The target was the Fe-S cluster assembly protein HesB from Nocardioides.

Target sequence: MLTLTENASTIVKQLTHVPEAPETAGLRISGAAEEGFAVTAAGQPEAGDSVVEQDGAVVYLDATAAQQLDAMVLDAGVDDTGAVQFGLTAQA

Starting nanobody, numbered sequentially along the chain: QVQLQESGGGLVQAGGSLRLSCAVSGITSSTNYMYWYRQAPGKQRELVAIITSGGFTLYADSAKGRFTISRDNTKNTVYLQMDNLKPEDTAVYYCNAYDGGTHYWGQGTQVTVSS

Modelled complex:
């Protein structure tokens, strides 16, 4: 199952947890590595999505992404200008 | 205190375009996030798009490919360009700022898309 670094959990929550918004808000990863994964915001899972919930952060995965990311770690960073980058690395 | 004022809403026919603006004041952190949300009658507010102070953008699936969020830091203004509008885009559109650990909302601007 995909896991998140502490940085990724923090950034996902900062981006998606907004007062007056649904509590199910999170990040959604879809597609396949061959085309490049798509990253969008989602207020709830779509049918067939896998749900990763870690440290209050929510990530939804379509079926293909869930399979391909099963042994991966999502990382994220924010620089001094507020630029956000997501990255994937293999679990040990 | 952060204050936000939306403008640019109105009535538009399906397939049309509209550009929303959000004038922002009082931002104190160099790392801040700006959001567009919308709320149709009887529905919860839903995310449309995010832009960070560093220019990273993220869109809801419903907006991706049709809507573009941007910001002009010299004018302290955030924009939402809405193209190929559909009746289901009818909602009150709200600007939100995340600054210093706190979220701030604007008053909203009505967008109505006729078929």
């Amino acid at each position: 199952m995909l896991t998140l670094t502490e940085n990724a959990s923090t950034i996902v929550k900062q981006l998606t947890h907004v007062p007056e918004a649904p509590e199910t808000a999170g990040l959604r990863i879809s597609g396949a590595a061959e085309e490049g994964f798509a990253v969008t915001a989602a207020g709830q899972p779509e049918a067939g999505d896998s749900v990763v919930e870690q440290d209050g952060a929510v990530v939804y995965l379509d079926a293909t992404a869930a399979q391909q990311l099963d042994a991966m770690v999502l990382d994220a960073g924010v620089d001094d200008t507020g630029a956000v980058q997501f990255g994937l690395t293999a679990q040990a | 205190q952060v204050q936000l004022q939306e403008s640019g809403g109105g009535l538009v026919q399906a397939g049309g375009s509209l550009r929303l603006s959000c004038a922002v004041s009082g931002i104190t952190s160099s790392t801040n996030y700006m959001y567009w949300y919308r709320q149709a009658p009887g529905k919860q507010r839903e995310l449309v798009a995010i832009i960070t102070s560093g220019g990273f953008t993220l869109y809801a699936d419903s907006a991706k490919g049709r809507f573009t969020i941007s910001r002009d830091n010299t004018k302290n203004t955030v924009y939402l360009q809405m193209d190929n509008l559909k009746p289901e885009d009818t909602a009150v559109y709200y600007c939100n700022a995340y600054d210093g650990g706190t979220h701030y909302w604007g008053q909203g601007t009505q967008v109505t898309v006729s078929s």

Every structure and binding outcome here was computed, and none was measured.

The first mutant, Y33→S/F56→I, was predicted to hold the target far more loosely than the starting design, the initial reference. Binder Y33 in CDR1 had hydrogen-bonded to target Q14 and packed against Q14 and L15 on a helix, while F56 in CDR2 had rested on target strand residues V84 and F86. The mutant could not be placed reliably. Losing both rings probably weakened separate anchors, though their shares were unknown.

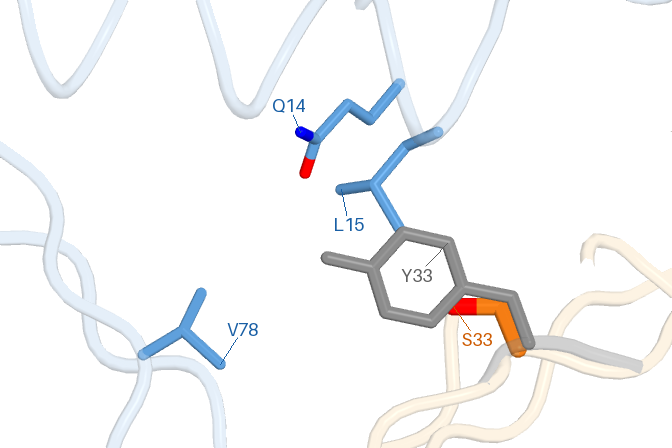
Y33→S overlaid on the earlier pose near target Q14, L15 and V78, with the old side chain gray, the new one orange and target residues blue. These views use one predicted model apiece and draw its polar contacts as dashes; the text goes by what most predictions agree on, which may be fewer bonds.

H103→L was computed to be strongly detrimental. The CDR3 histidine had lain against V18 and P19 in a target loop, and with leucine no trustworthy pose emerged. Leucine would ordinarily suit such nonpolar neighbors, so the histidine's flat shape or polarity may have mattered.

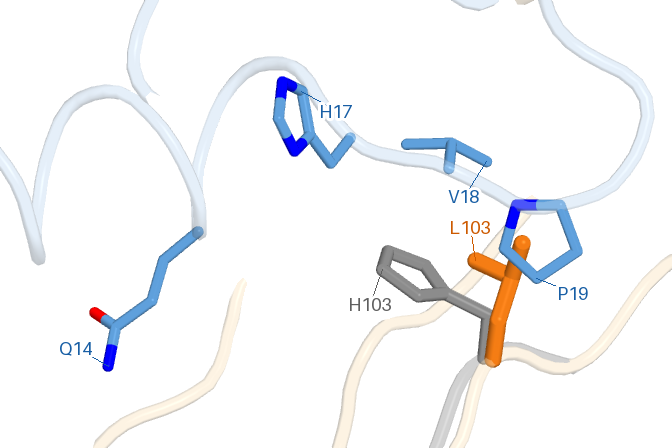
H103→L overlaid on the earlier pose near target Q14, H17, V18 and P19.

I50→W was expected to weaken binding greatly. Binder I50, in CDR2, had packed against target L15, which binder Y33 and Y35 also touched. The mutant's placement was uncertain, perhaps because this shared space could not accommodate tryptophan.

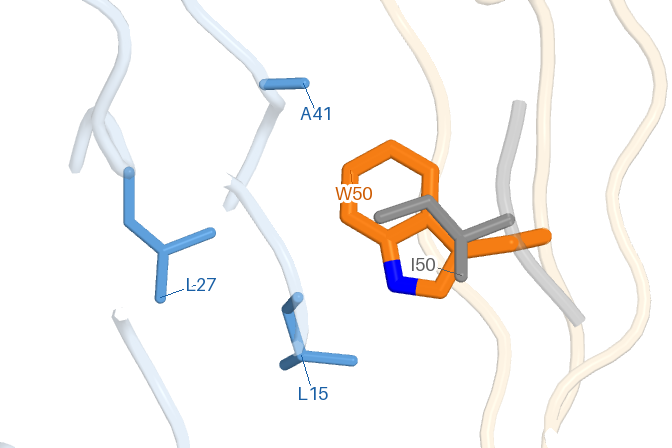
I50→W near target L15, L27 and A41.

Following S30→R/Y35→K, the binder was predicted to bind much less tightly. In CDR1, S30 had only grazed target D80 and T81, whereas Y35 had hydrogen-bonded to the backbone of target Q14 and L15 and packed against L15 and V18. No dependable pose remained. A charged lysine against that nonpolar patch seemed the likelier cause, but the swaps were not separated.

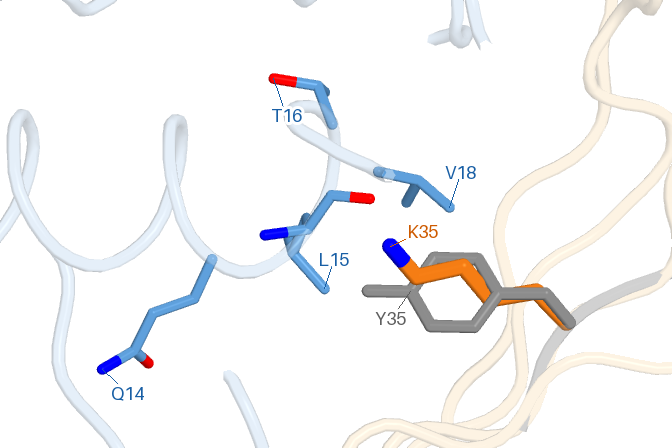
Y35→K overlaid on the earlier pose near target Q14, L15, T16 and V18.

With T31→K, the modelled complex was far less stable. Binder T31 in CDR1 had merely brushed target V78, D79, D80 and G82. Lysine might have paired with the aspartates, yet the mutant found no convincing pose. The faint original contacts did not explain so large a loss.

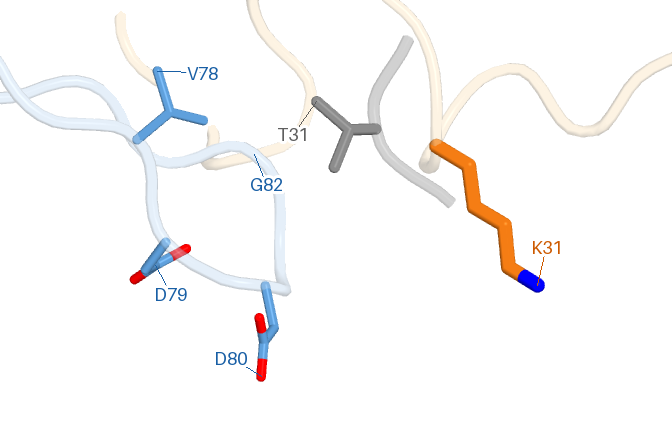
T31→K overlaid on the earlier pose near target V78, D79, D80 and G82.

T52→D/F56→Y made the binder stickier in the prediction, and this mutant became the reference. In CDR2, T52 had hydrogen-bonded to the backbone of target G82; D52 instead bonded to the backbone of V84 and packed against A83. Binder Y56 kept the phenylalanine's contacts with target V84 and F86 and added A83. A carboxylate accepts backbone hydrogen bonds well, and tyrosine preserved the ring, so together they may have seated the loop better along this strand. Neither swap could be credited alone.

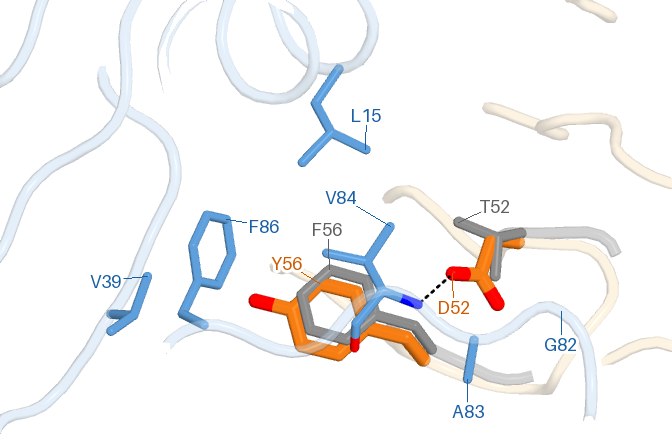
T52→D/F56→Y near target L15, V39, G82, A83, V84 and F86.

G54→S/G55→L left the predicted hold much looser than that of the new reference. These CDR2 glycines had made only glancing contact, G54 with target T81, G82 and A83, and G55 with A83. The mutant had no reliable placement. Glycine permits backbone angles that other residues resist, so the swaps may have distorted the turn between binder D52 and Y56.

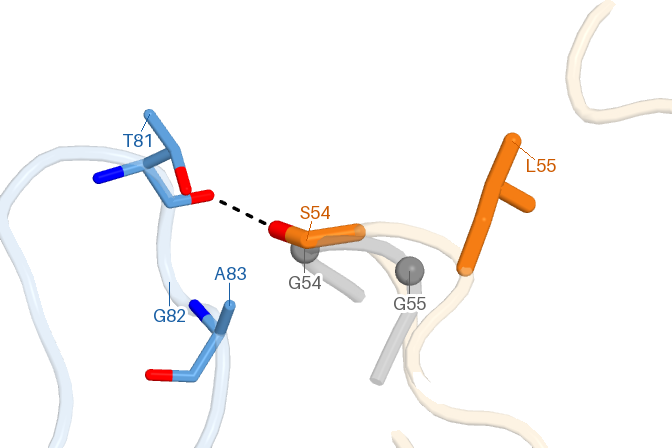
G54→S/G55→L near target T81, G82 and A83.

The computed verdict on Y33→S/G54→S was severely detrimental, and no clear pose was found. Serine was presumably too short to reproduce binder Y33's hydrogen bond to target Q14 or its packing on Q14 and L15, while the other swap again altered the turn beside target T81. Both swaps had appeared in earlier unfavorable pairs, but neither had been tested alone.

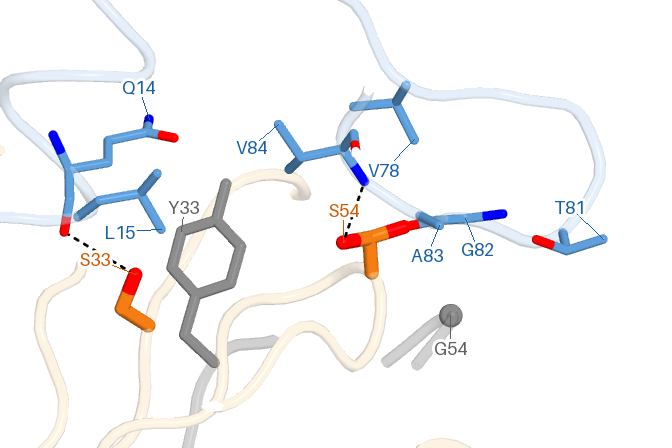
Y33→S/G54→S near target Q14, L15, V78 and T81 through V84.

Y35→L/H103→M was predicted to weaken binding sharply, and the binder's position became uncertain. Leucine had no hydroxyl to replace Y35's hydrogen bonds to the target helix backbone, and methionine substituted a flexible chain for the ring against target V18 and P19. Either could have been responsible. Hydrophobic character alone seemed insufficient around target V18, which both original residues had touched.

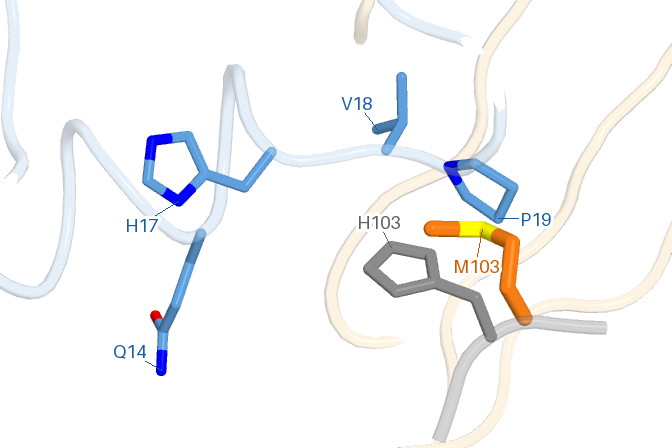
H103→M near target Q14, H17, V18 and P19.

After Y35→S/D52→I, the binder was expected to bind far less tightly. Serine retained a hydroxyl but probably lacked the reach for Y35's bonds to target Q14 and L15, or the bulk to cover L15 and V18. Isoleucine could not supply a side-chain hydrogen bond to the backbone of target V84. With both sites changed and no credible pose, the loss could not be apportioned.

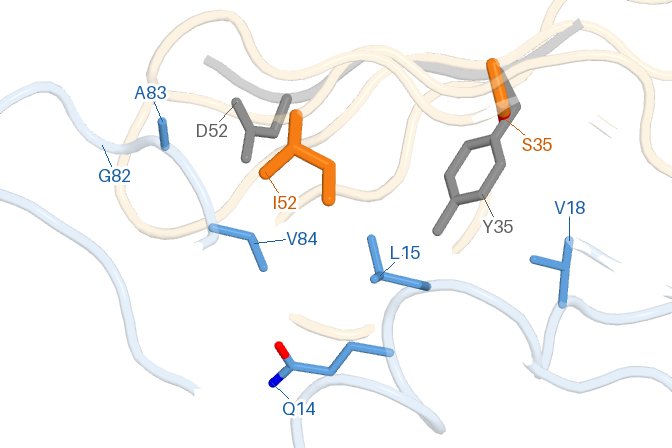
Y35→S/D52→I overlaid on the earlier pose near target Q14, L15, V18, G82, A83 and V84.

Y33→N/D52→T gave a much less stable complex in the model, with no well-defined pose. Asparagine could form hydrogen bonds but offered little of the tyrosine's surface against target Q14 and L15. Threonine removed the aspartate that had engaged target A83 and V84. Since the starting binder had tolerated T52, suspicion fell more on the loss of Y33.

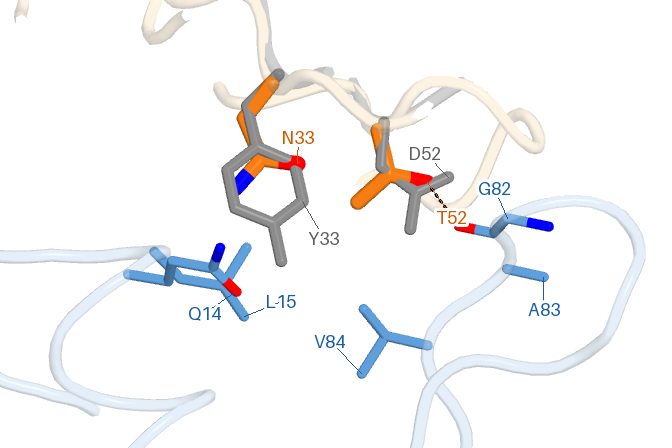
Y33→N/D52→T near target Q14, L15, G82, A83 and V84.

D52→I alone rendered the binder far less sticky by computation, again without a dependable pose. This swap was therefore damaging even with binder Y35 intact. Threonine and aspartate had each hydrogen-bonded to the target backbone, at G82 and V84 respectively. The position appeared to need a small polar side chain despite the nonpolar target residues nearby.

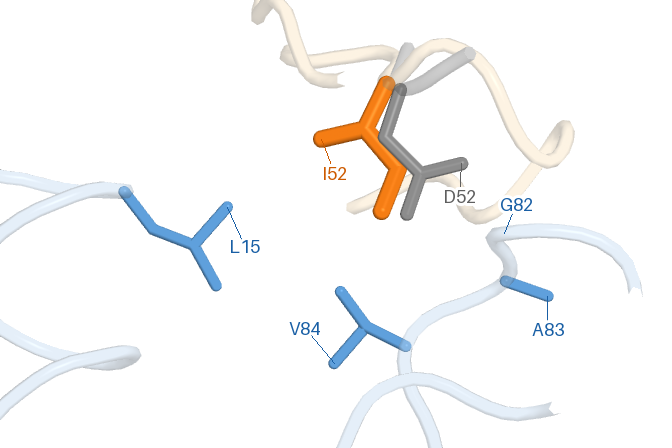
D52→I near target L15, G82, A83 and V84.

I50→V tightened the predicted hold and was carried into the reference. Valine still packed against target L15, and binder Y56 and L58 now reached that leucine too. Binder Y35 lost its hydrogen bond to the L15 backbone, and Y37 lost contact with target A21. Trimming the side chain may have let its neighbors close around L15, consistent with the poor result for tryptophan.

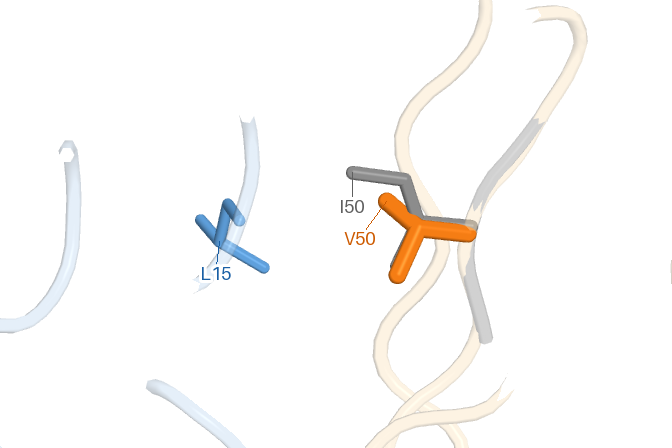
I50→V beside target L15.

T31→I/T57→E was computed to be beneficial, and both swaps joined the reference. Neither binder position, 31 in CDR1 or 57 in CDR2, touched the target consistently before or after. The contacts thus offered no explanation. An indirect effect on loop shape was possible, from either swap or both.

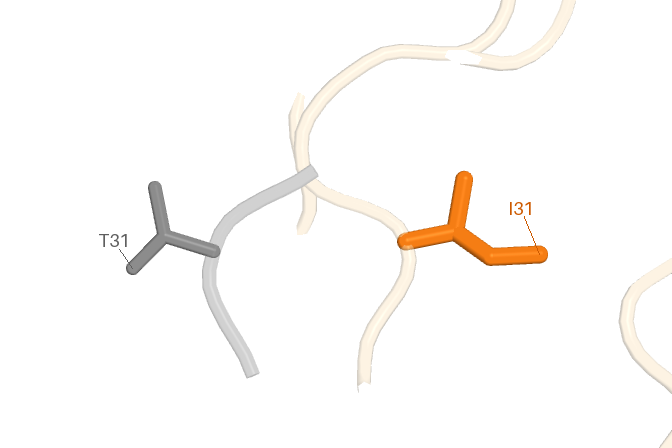
T31→I, with the old binder overlaid on the new pose and no target residue close enough to draw.

S53→Y was predicted to leave binding about unchanged, and the reference kept its serine. Both side chains at this CDR2 position only skimmed target T81 and G82. There was apparently room for a ring at this edge of the interface, but little for it to grip.

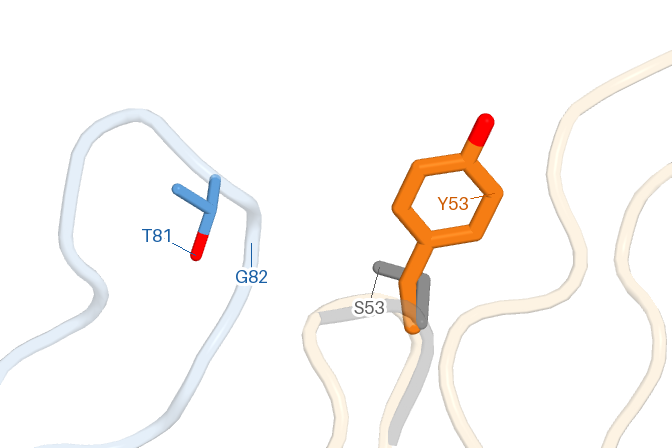
S53→Y near target T81 and G82.

Following L58→Y/Y59→F, the binder was predicted to bind much less tightly than the reference. In CDR2, L58 had nestled among target L15, L27, V39, T40 and A41. Tyrosine kept L15 and V39 and reached F86, but lost L27, T40 and A41. Binder Y56 also came away from target V84 and F86, while K64 gained contact with target T40. Binder F59 preserved the backbone-to-backbone hydrogen bond with target A41. The larger ring at 58 probably fitted poorly and displaced Y56, although a contribution from Y59→F was not excluded.

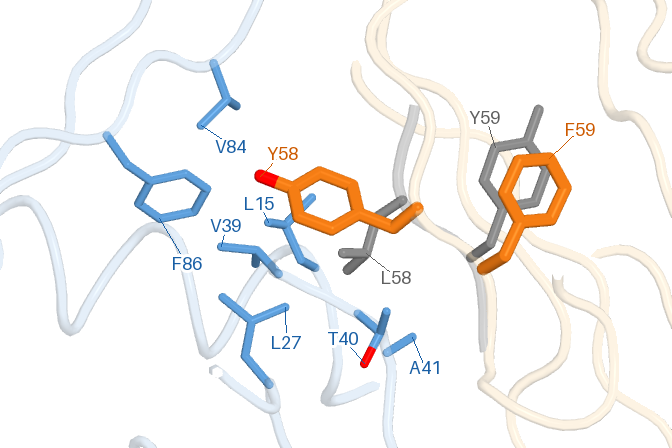
L58→Y/Y59→F near target L15, L27, V39, T40, A41, V84 and F86.

The best design carried T31→I/I50→V/T52→D/F56→Y/T57→E. It was predicted to bind far better than the start, with a confidently modelled interface.

Final sequence: QVQLQESGGGLVQAGGSLRLSCAVSGITSSINYMYWYRQAPGKQRELVAVIDSGGYELYADSAKGRFTISRDNTKNTVYLQMDNLKPEDTAVYYCNAYDGGTHYWGQGTQVTVSS

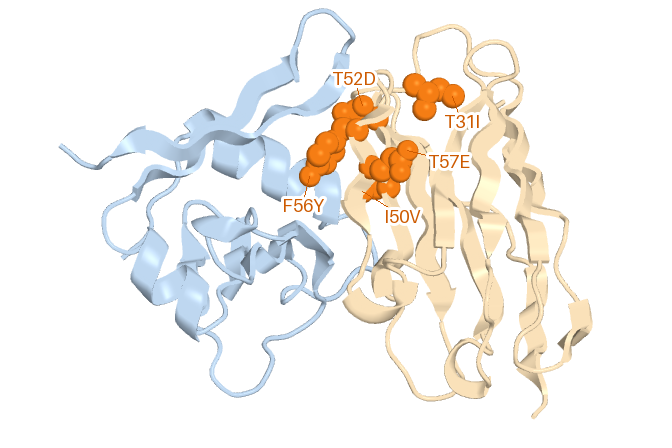
The final complex, with the target pale blue, the binder pale orange and side chains that differ from the start as orange spheres.

Taken together, the predictions favored a binder that enclosed target L15 and engaged the neighboring loop and strands. On the helix side, that meant tyrosines at binder 33 and 35, combining packing with hydrogen bonds to target Q14, and a compact valine at 50. Binder H103 covered target V18 and P19, with framework Y37 and W105 also on V18. Along the strands, the favored set was a small hydrogen-bonding residue at 52, best as aspartate paired with Y56, and leucine at 58. The backbone of binder 59 bonded to target A41, and D61 formed a salt bridge with target R28, though D61 was never varied.

The predictions disfavored tryptophan at binder 50, isoleucine at 52, leucine at 103 and lysine at 31, each tested alone. Evidence from paired swaps also argued against removing the rings at 33, 35 and 56, replacing the glycines at 54 and 55, or enlarging 58. Added bulk or hydrophobicity at the contact positions tested brought no predicted gain; close fit and well-placed hydrogen bonds appeared to matter more.